# A nanobody against ThiS, side chain by side chain

ThiS is a small sulfur-carrier protein of thiamine biosynthesis, and this version came from Alphaproteobacteria. The binding site spanned neighbouring strands, a loop and the C-terminal tail.

Target sequence: MFKKICIVNGNEFQINQTEFHLEDLVDKFMEDKNIKVAVAVNNKLVVKSEWKKKKIFNGDIIEIVQPFFGG

Starting nanobody sequence: QVQLVESGGGVVQAGGSLRLSCAASGSTDSIKAMAWYRQAPGNVRRLVAAISTADGRTNYEDSVRGRFTISRDNAENTVSLQMNSLKPEDTAIYYCNVLTLSRSTGVQYLSWGQGTQVTVSS

Predicted starting complex, target first:
């Protein structure tokens, strides 16, 4: 049985699904979905319109942070 | 690619001041914004302040507004954080962060420094 592990804000997160997308990860991480965040995968910013289709792979490094500017 | 080096951290008494500096090198003409984030033990990394390279617009976390000042030097390669009226709750690792834009792809990137410890004793 193989398990996928990604790093979210420096912490290991285990993915048990064959197909797991960035939106799913952000939804699990964010308690309040109205809070705006900037999200990067391997240092590359991913705009919100792309979160649903951005696949997450074993070893991916995800940063979910406050954006530089409000809005 | 941009390399970042933070400096200026240390131990200071409550009410004191520190100035953090972050020197950027490499492809620095691609930098669109620079920021400081901080991470206290057991907490997530949070924005402290940001500055735009285009128009100098700034943003501050509410808890530091009026006490901290983010600035860039004339060469556009260094961002500083002047921290006044420091409180114990300002104790954290402070990270420099820059937003860059690849002109060839239109993709934006975040680059982080190594962090510098700030400890405010009461």
């Amino acid at each position: 049985m193989f398990k996928k592990i990604c790093i979210v804000n420096g912490n290991e997160f285990q993915i048990n699904q064959t197909e797991f997308h960035l939106e799913d990860l952000v939804d699990k991480f964010m308690e309040d979905k109205n809070i705006k965040v900037a999200v990067a995968v391997n240092n590359k910013l991913v705009v919100k319109s792309e979160w649903k289709k951005k696949k997450i792979f074993n070893g991916d490094i995800i940063e979910i942070v406050q954006p530089f500017f409000g809005g | 690619q941009v390399q970042l080096v933070e400096s200026g951290g240390g131990v200071v008494q409550a009410g004191g001041s520190l100035r953090l500096s972050c020197a950027a090198s490499g492809s620095t003409d691609s930098i669109k914004a620079m920021a400081w984030y901080r991470q206290a033990p057991g907490n997530v990394r949070r924005l402290v302040a940001a500055i735009s390279t285009a128009d100098g617009r700034t943003n501050y976390e509410d808890s530091v507004r009026g006490r901290f000042t983010i600035s860039r030097d004339n060469a556009e390669n260094t961002v500083s954080l002047q921290m006044n009226s420091l409180k114990p709750e300002d104790t954290a690792i402070y990270y420099c962060n820059v937003l860059t834009l690849s002109r060839s792809t239109g993709v934006q990137y975040l680059s982080w420094g190594q962090g510098t410890q700030v400890t405010v004793s009461s």

Residues are numbered sequentially along each chain, without an antibody numbering scheme. Every structure and binding outcome here was computed, and none was measured.

At the start, the target's tail residues Phe68 and Phe69 rested against the nanobody's binding loops, with framework residues gripping Val65 and Gln66. The third loop, CDR3, ran along target residues Asn43 to Leu45. A script chose the replacements, always building on the best design so far.

## CDR3 and its neighbours

The first candidate combined p.Leu101Val and p.Leu110Phe. Binder Leu101 had no steady target contact, while Leu110 touched target Leu45 and Phe68 and made a backbone hydrogen bond with Asn43. The complex was predicted to form more readily, and both replacements were kept.

Phe110 retained those contacts and also reached target Ala40 and Val65, while binder Trp112 picked up Glu63. The larger ring probably filled this hydrophobic patch better, although a contribution from Val101, still out of contact, could not be excluded.

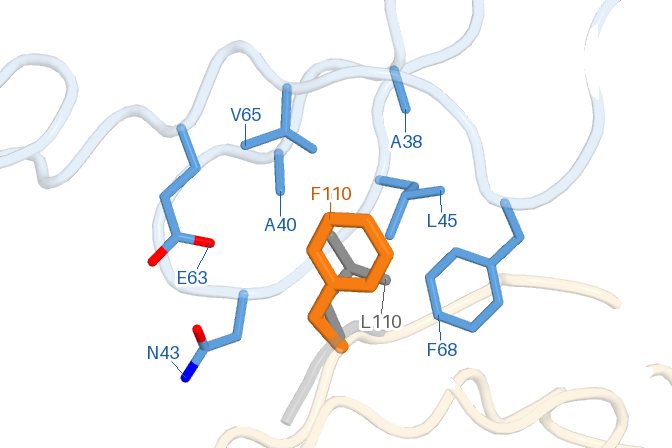
Replacement p.Leu110Phe near target Ala40, Leu45, Val65 and Phe68, with the old side chain gray, the new one orange and target residues blue. Throughout, dashed lines are the polar contacts of just the one model drawn; the text goes by what most predictions agree on, which may be fewer bonds.

Next came p.Ser52Tyr and p.Tyr109Lys, where the binder's serine had touched target Phe69 and its tyrosine Lys44. Predicted affinity fell sharply, and no reliable pose emerged. Crowding near Phe69 or repulsion between the lysines could have been responsible.

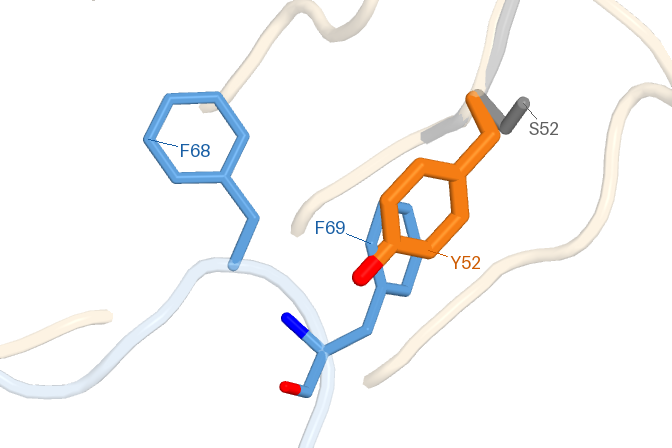
Replacement p.Ser52Tyr, overlaid on the earlier pose beside target Phe68 and Phe69.

Replacement p.Phe110Glu changed the ring lying against target Ala40, Leu45, Val65 and Phe68. This candidate likely ranked far below the best design so far as a binder. Its position on the target was uncertain, plausibly because burying a charge among hydrophobic side chains is costly.

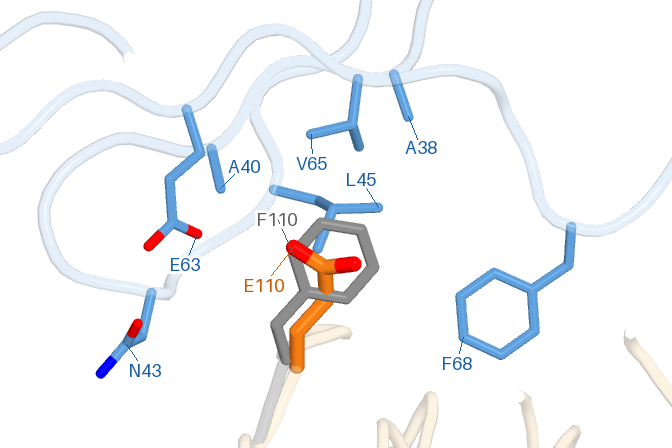
Replacement p.Phe110Glu, overlaid on the earlier pose among target Ala40, Leu45, Val65 and Phe68.

Another candidate paired p.Tyr109His with p.Phe110Gln, altering the binder's contacts with target Lys44 and the hydrophobic patch. The pair was a large predicted loss for binding, with no convincing placement. Glutamine's polar amide may have suited the patch poorly, but the histidine's share was unknown.

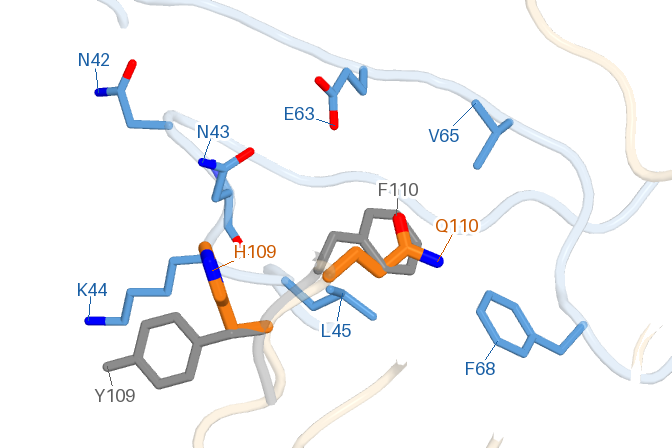
Replacements p.Tyr109His and p.Phe110Gln, overlaid on the earlier pose near target Lys44, Leu45 and Phe68.

With p.Leu99Ile, a binder side chain touching target Leu45 and Phe68 was exchanged for its isomer. Against the best design so far, it likely won on binding, and it was carried forward. Ile99 touched the same residues, so the contacts did not explain the gain. Branching closer to the backbone may have steadied the local structure.

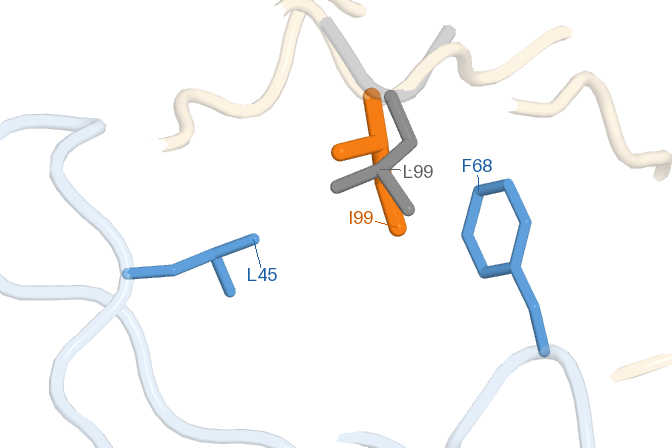
Replacement p.Leu99Ile beside target Leu45 and Phe68.

Then p.Ile99Gln, p.Gln108Ala and p.Phe110Asn arrived together. All the original residues had touched target Leu45, with Gln108 also bonding to its backbone, and Ile99 and Phe110 had met Phe68. The binder was expected to hold on far more loosely, and no dependable pose was found. Polar amides in place of hydrophobic side chains were a likely cause.

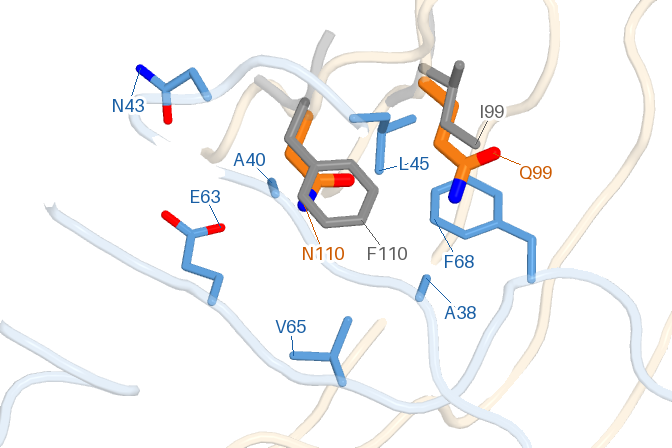
Replacements p.Ile99Gln and p.Phe110Asn, overlaid on the earlier pose near target Leu45, Val65 and Phe68.

Replacement p.Tyr109Lys returned alone, again removing the binder ring beside target Lys44. The complex was predicted to form much less readily, and its arrangement was unresolved. This change therefore sufficed for a large loss, whatever Tyr52 had done earlier. Lost ring packing, perhaps compounded by adjacent positive charges, offered an explanation.

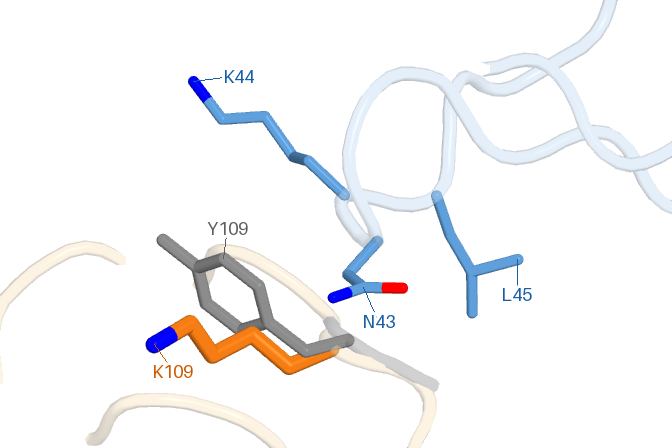
Replacement p.Tyr109Lys, overlaid on the earlier pose beside target Asn43, Lys44 and Leu45.

The next candidate carried p.Ile51Thr, p.Asn97Trp and p.Tyr109Arg. Binder Ile51 had only grazed target Phe69, Asn97 had touched Phe68, and Tyr109 had lain against Lys44. Computed affinity dropped steeply, leaving no trustworthy pose. Arginine may have repeated lysine's problem, though bulky tryptophan could also have crowded Phe68.

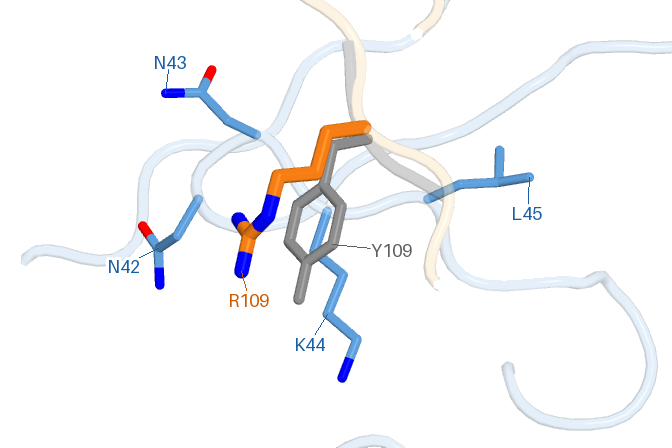
Replacement p.Tyr109Arg near target Asn43, Lys44 and Leu45.

## The cradle around the target's tail

Replacements p.Ala35Ile, p.Ala50Gln and p.Ser52Phe enlarged small binder residues. Ala35 had touched target Phe68, Ser52 had touched Phe69, and Ala50 both. The candidate likely ranked well beneath the best design so far.

The pose shifted: Ile35 and Phe52 had no steady contact, and Gln50 only brushed Phe68. Binder Ala33 and Tyr37 lost Phe68, and Tyr37 its bond to Gln66, while framework Arg45 and Arg46 made new contacts around target Val65 and Gln66. The added bulk probably took up space the target's rings needed.

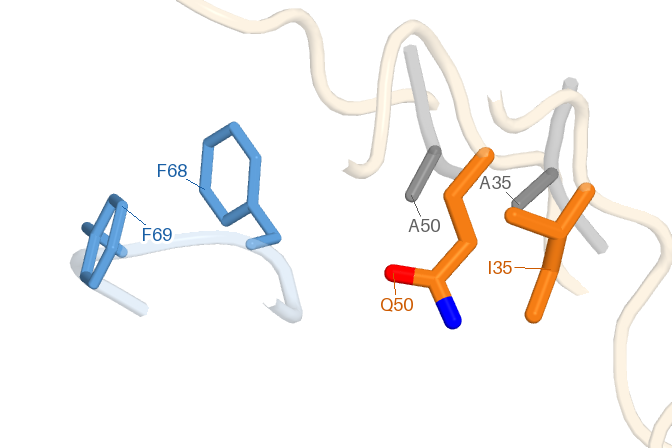
Replacements p.Ala35Ile and p.Ala50Gln near target Phe68 and Phe69.

Next were p.Arg57Tyr, p.Asn59Ser and p.Val107Leu. Binder Arg57 and Asn59 had touched target Phe69, Asn59 had hydrogen-bonded to the Phe68 backbone, and Val107 had met Lys44. Together they were a major predicted loss for binding, without a credible pose. Serine may have been too short for that hydrogen bond, but its effect was not isolated.

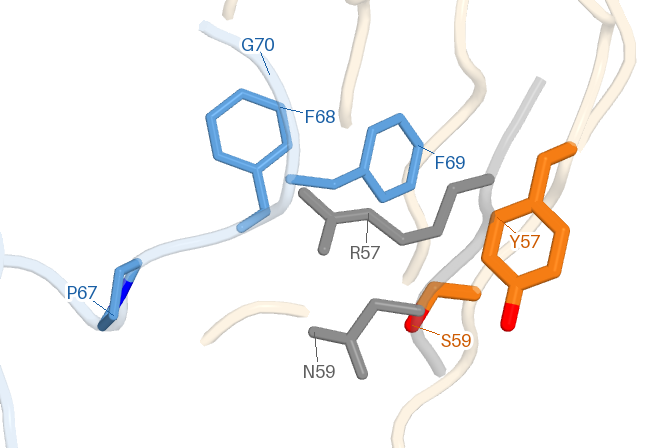
Replacements p.Arg57Tyr and p.Asn59Ser beside the target tail from Pro67 to Gly70.

## Along the CDR3 edge

Replacements p.Gln108Thr and p.Phe110Ser changed binder residues that touched target Leu45 and made backbone bonds with Leu45 and Asn43, respectively. The candidate likely lost heavily on binding, and could not be placed with confidence. Small, polar serine presumably left the hydrophobic patch uncovered, with threonine's role unclear.

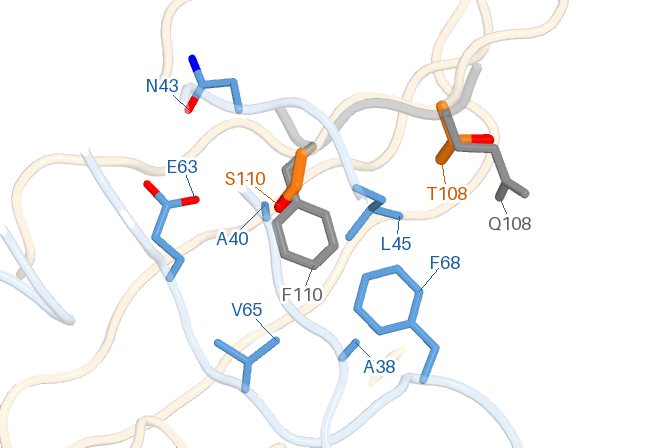
Replacements p.Gln108Thr and p.Phe110Ser near target Asn43, Leu45, Val65 and Phe68.

Another candidate trimmed the binder with p.Ala35Gly, p.Ile51Thr and p.Tyr109Ala. The originals had respectively touched target Phe68, grazed Phe69 and rested on Lys44. Its modelled grip was far looser than that of the best design so far.

Gly35 barely reached Phe68, Thr51 still grazed Phe69, and Ala109 only skimmed Asn43 to Leu45. Lost packing seemed the likely cause, hinting that position 109 needed more than the absence of positive charge.

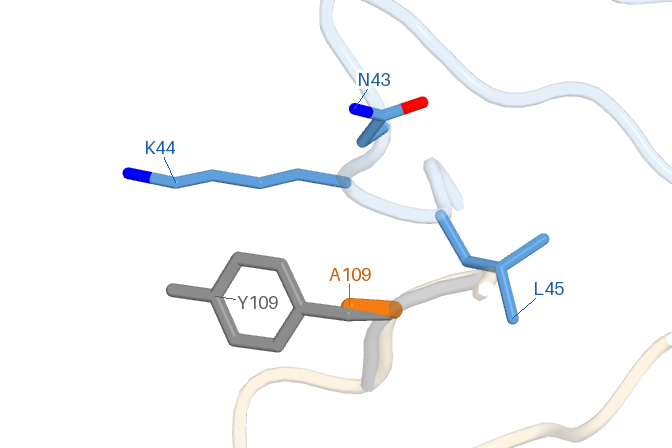
Replacement p.Tyr109Ala beside target Asn43, Lys44 and Leu45.

Replacements p.Ala33Tyr, p.Arg57Trp and p.Phe110Tyr involved binder residues touching target Phe68, Phe69 and the hydrophobic patch, respectively. The complex was expected to form far less readily, and no clear pose appeared. New rings may have crowded the tail, or a hydroxyl at position 110 may have been buried without a partner.

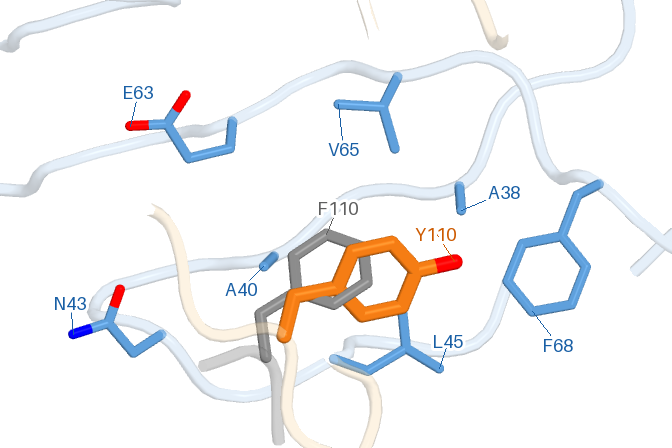
Replacement p.Phe110Tyr among target Ala40, Leu45, Val65 and Phe68.

Alone, p.Phe110Val exchanged the ring spanning that patch for a smaller hydrophobic group. Predicted affinity went down markedly. Val110 kept the backbone bond with target Asn43 and still touched Leu45, but missed Ala40, Val65 and Phe68. The position apparently needed reach as well as hydrophobicity.

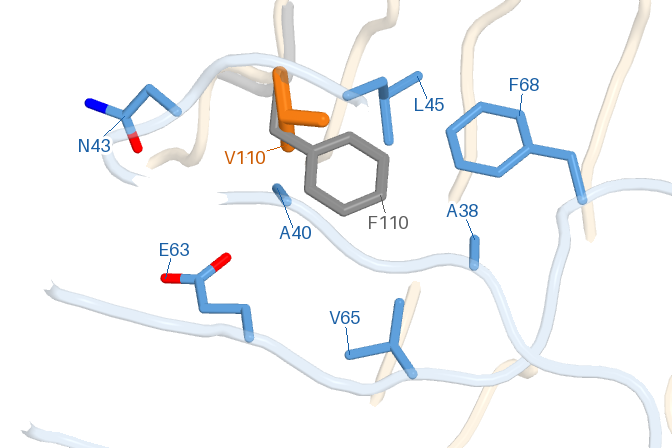
Replacement p.Phe110Val near target Ala40, Asn43, Leu45, Val65 and Phe68.

## The rim of the interface

Then came p.Met34Phe, p.Arg57Lys and p.Val107Asp. Binder Met34 had skimmed target Phe68, Arg57 had touched Phe69, and Val107 had rested against Lys44. This candidate likely ranked above the best design so far, and all its replacements were kept.

Asp107 still touched Lys44 and now formed a salt bridge with it, while Phe34 and Lys57 only grazed the tail. The charge pairing was the most visible explanation, though no candidate tested it alone.

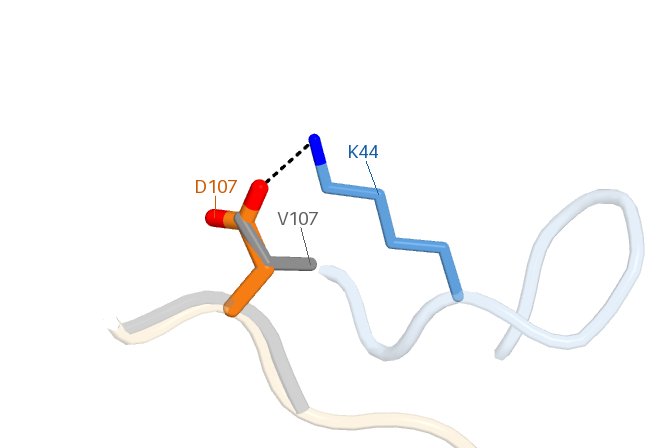
Replacement p.Val107Asp beside target Lys44.

Replacement p.Asn59Asp altered the binder amide that touched target Phe69 and hydrogen-bonded to the Phe68 backbone. It was a large predicted loss for binding. Asp59 still touched Phe69 but bonded to that residue's backbone instead, and binder Asn97 and Phe110 lost Phe68. Lacking asparagine's hydrogen-bond donor, aspartate may have drawn the tail out of position.

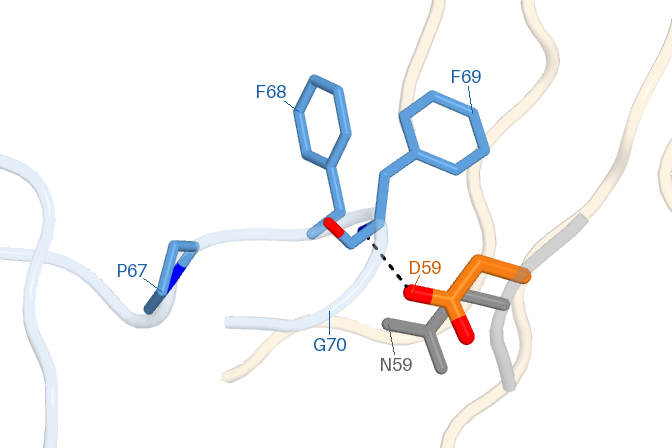
Replacement p.Asn59Asp beside the target tail from Pro67 to Gly70.

## What ThiS asked of a binder

The best design overall carried p.Met34Phe, p.Arg57Lys, p.Leu99Ile, p.Leu101Val, p.Val107Asp and p.Leu110Phe. It was predicted to bind far better than the starting nanobody, with a confidently modelled interface.

Final nanobody sequence: QVQLVESGGGVVQAGGSLRLSCAASGSTDSIKAFAWYRQAPGNVRRLVAAISTADGKTNYEDSVRGRFTISRDNAENTVSLQMNSLKPEDTAIYYCNVITVSRSTGDQYFSWGQGTQVTVSS

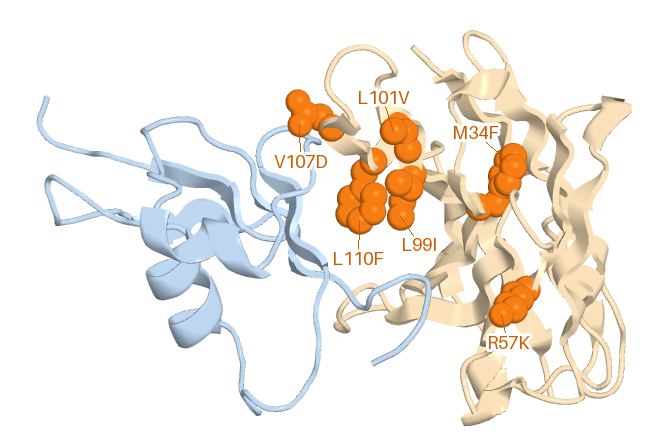
The final complex, with the target pale blue, the binder pale orange and side chains differing from the start as orange spheres.

The predictions favored a roomy cradle for target Phe68 and Phe69, lined by small binder residues at 33, 35, 50 and 52, with Asn59 bonding to the tail's backbone. Framework Tyr37 and Leu47 anchored target Gln66 nearby. Along CDR3, they favored isoleucine at 99 and phenylalanine at 110 against the hydrophobic patch, with backbone bonds to target Asn43 and Leu45. Beside target Lys44, they favored tyrosine at 109 and, more tentatively, aspartate at 107.

They argued against short, polar or charged side chains at binder position 110, positive charge at 109 and aspartate at 59. Extra bulk around the target's tail also looked risky, although that evidence came only from combined replacements.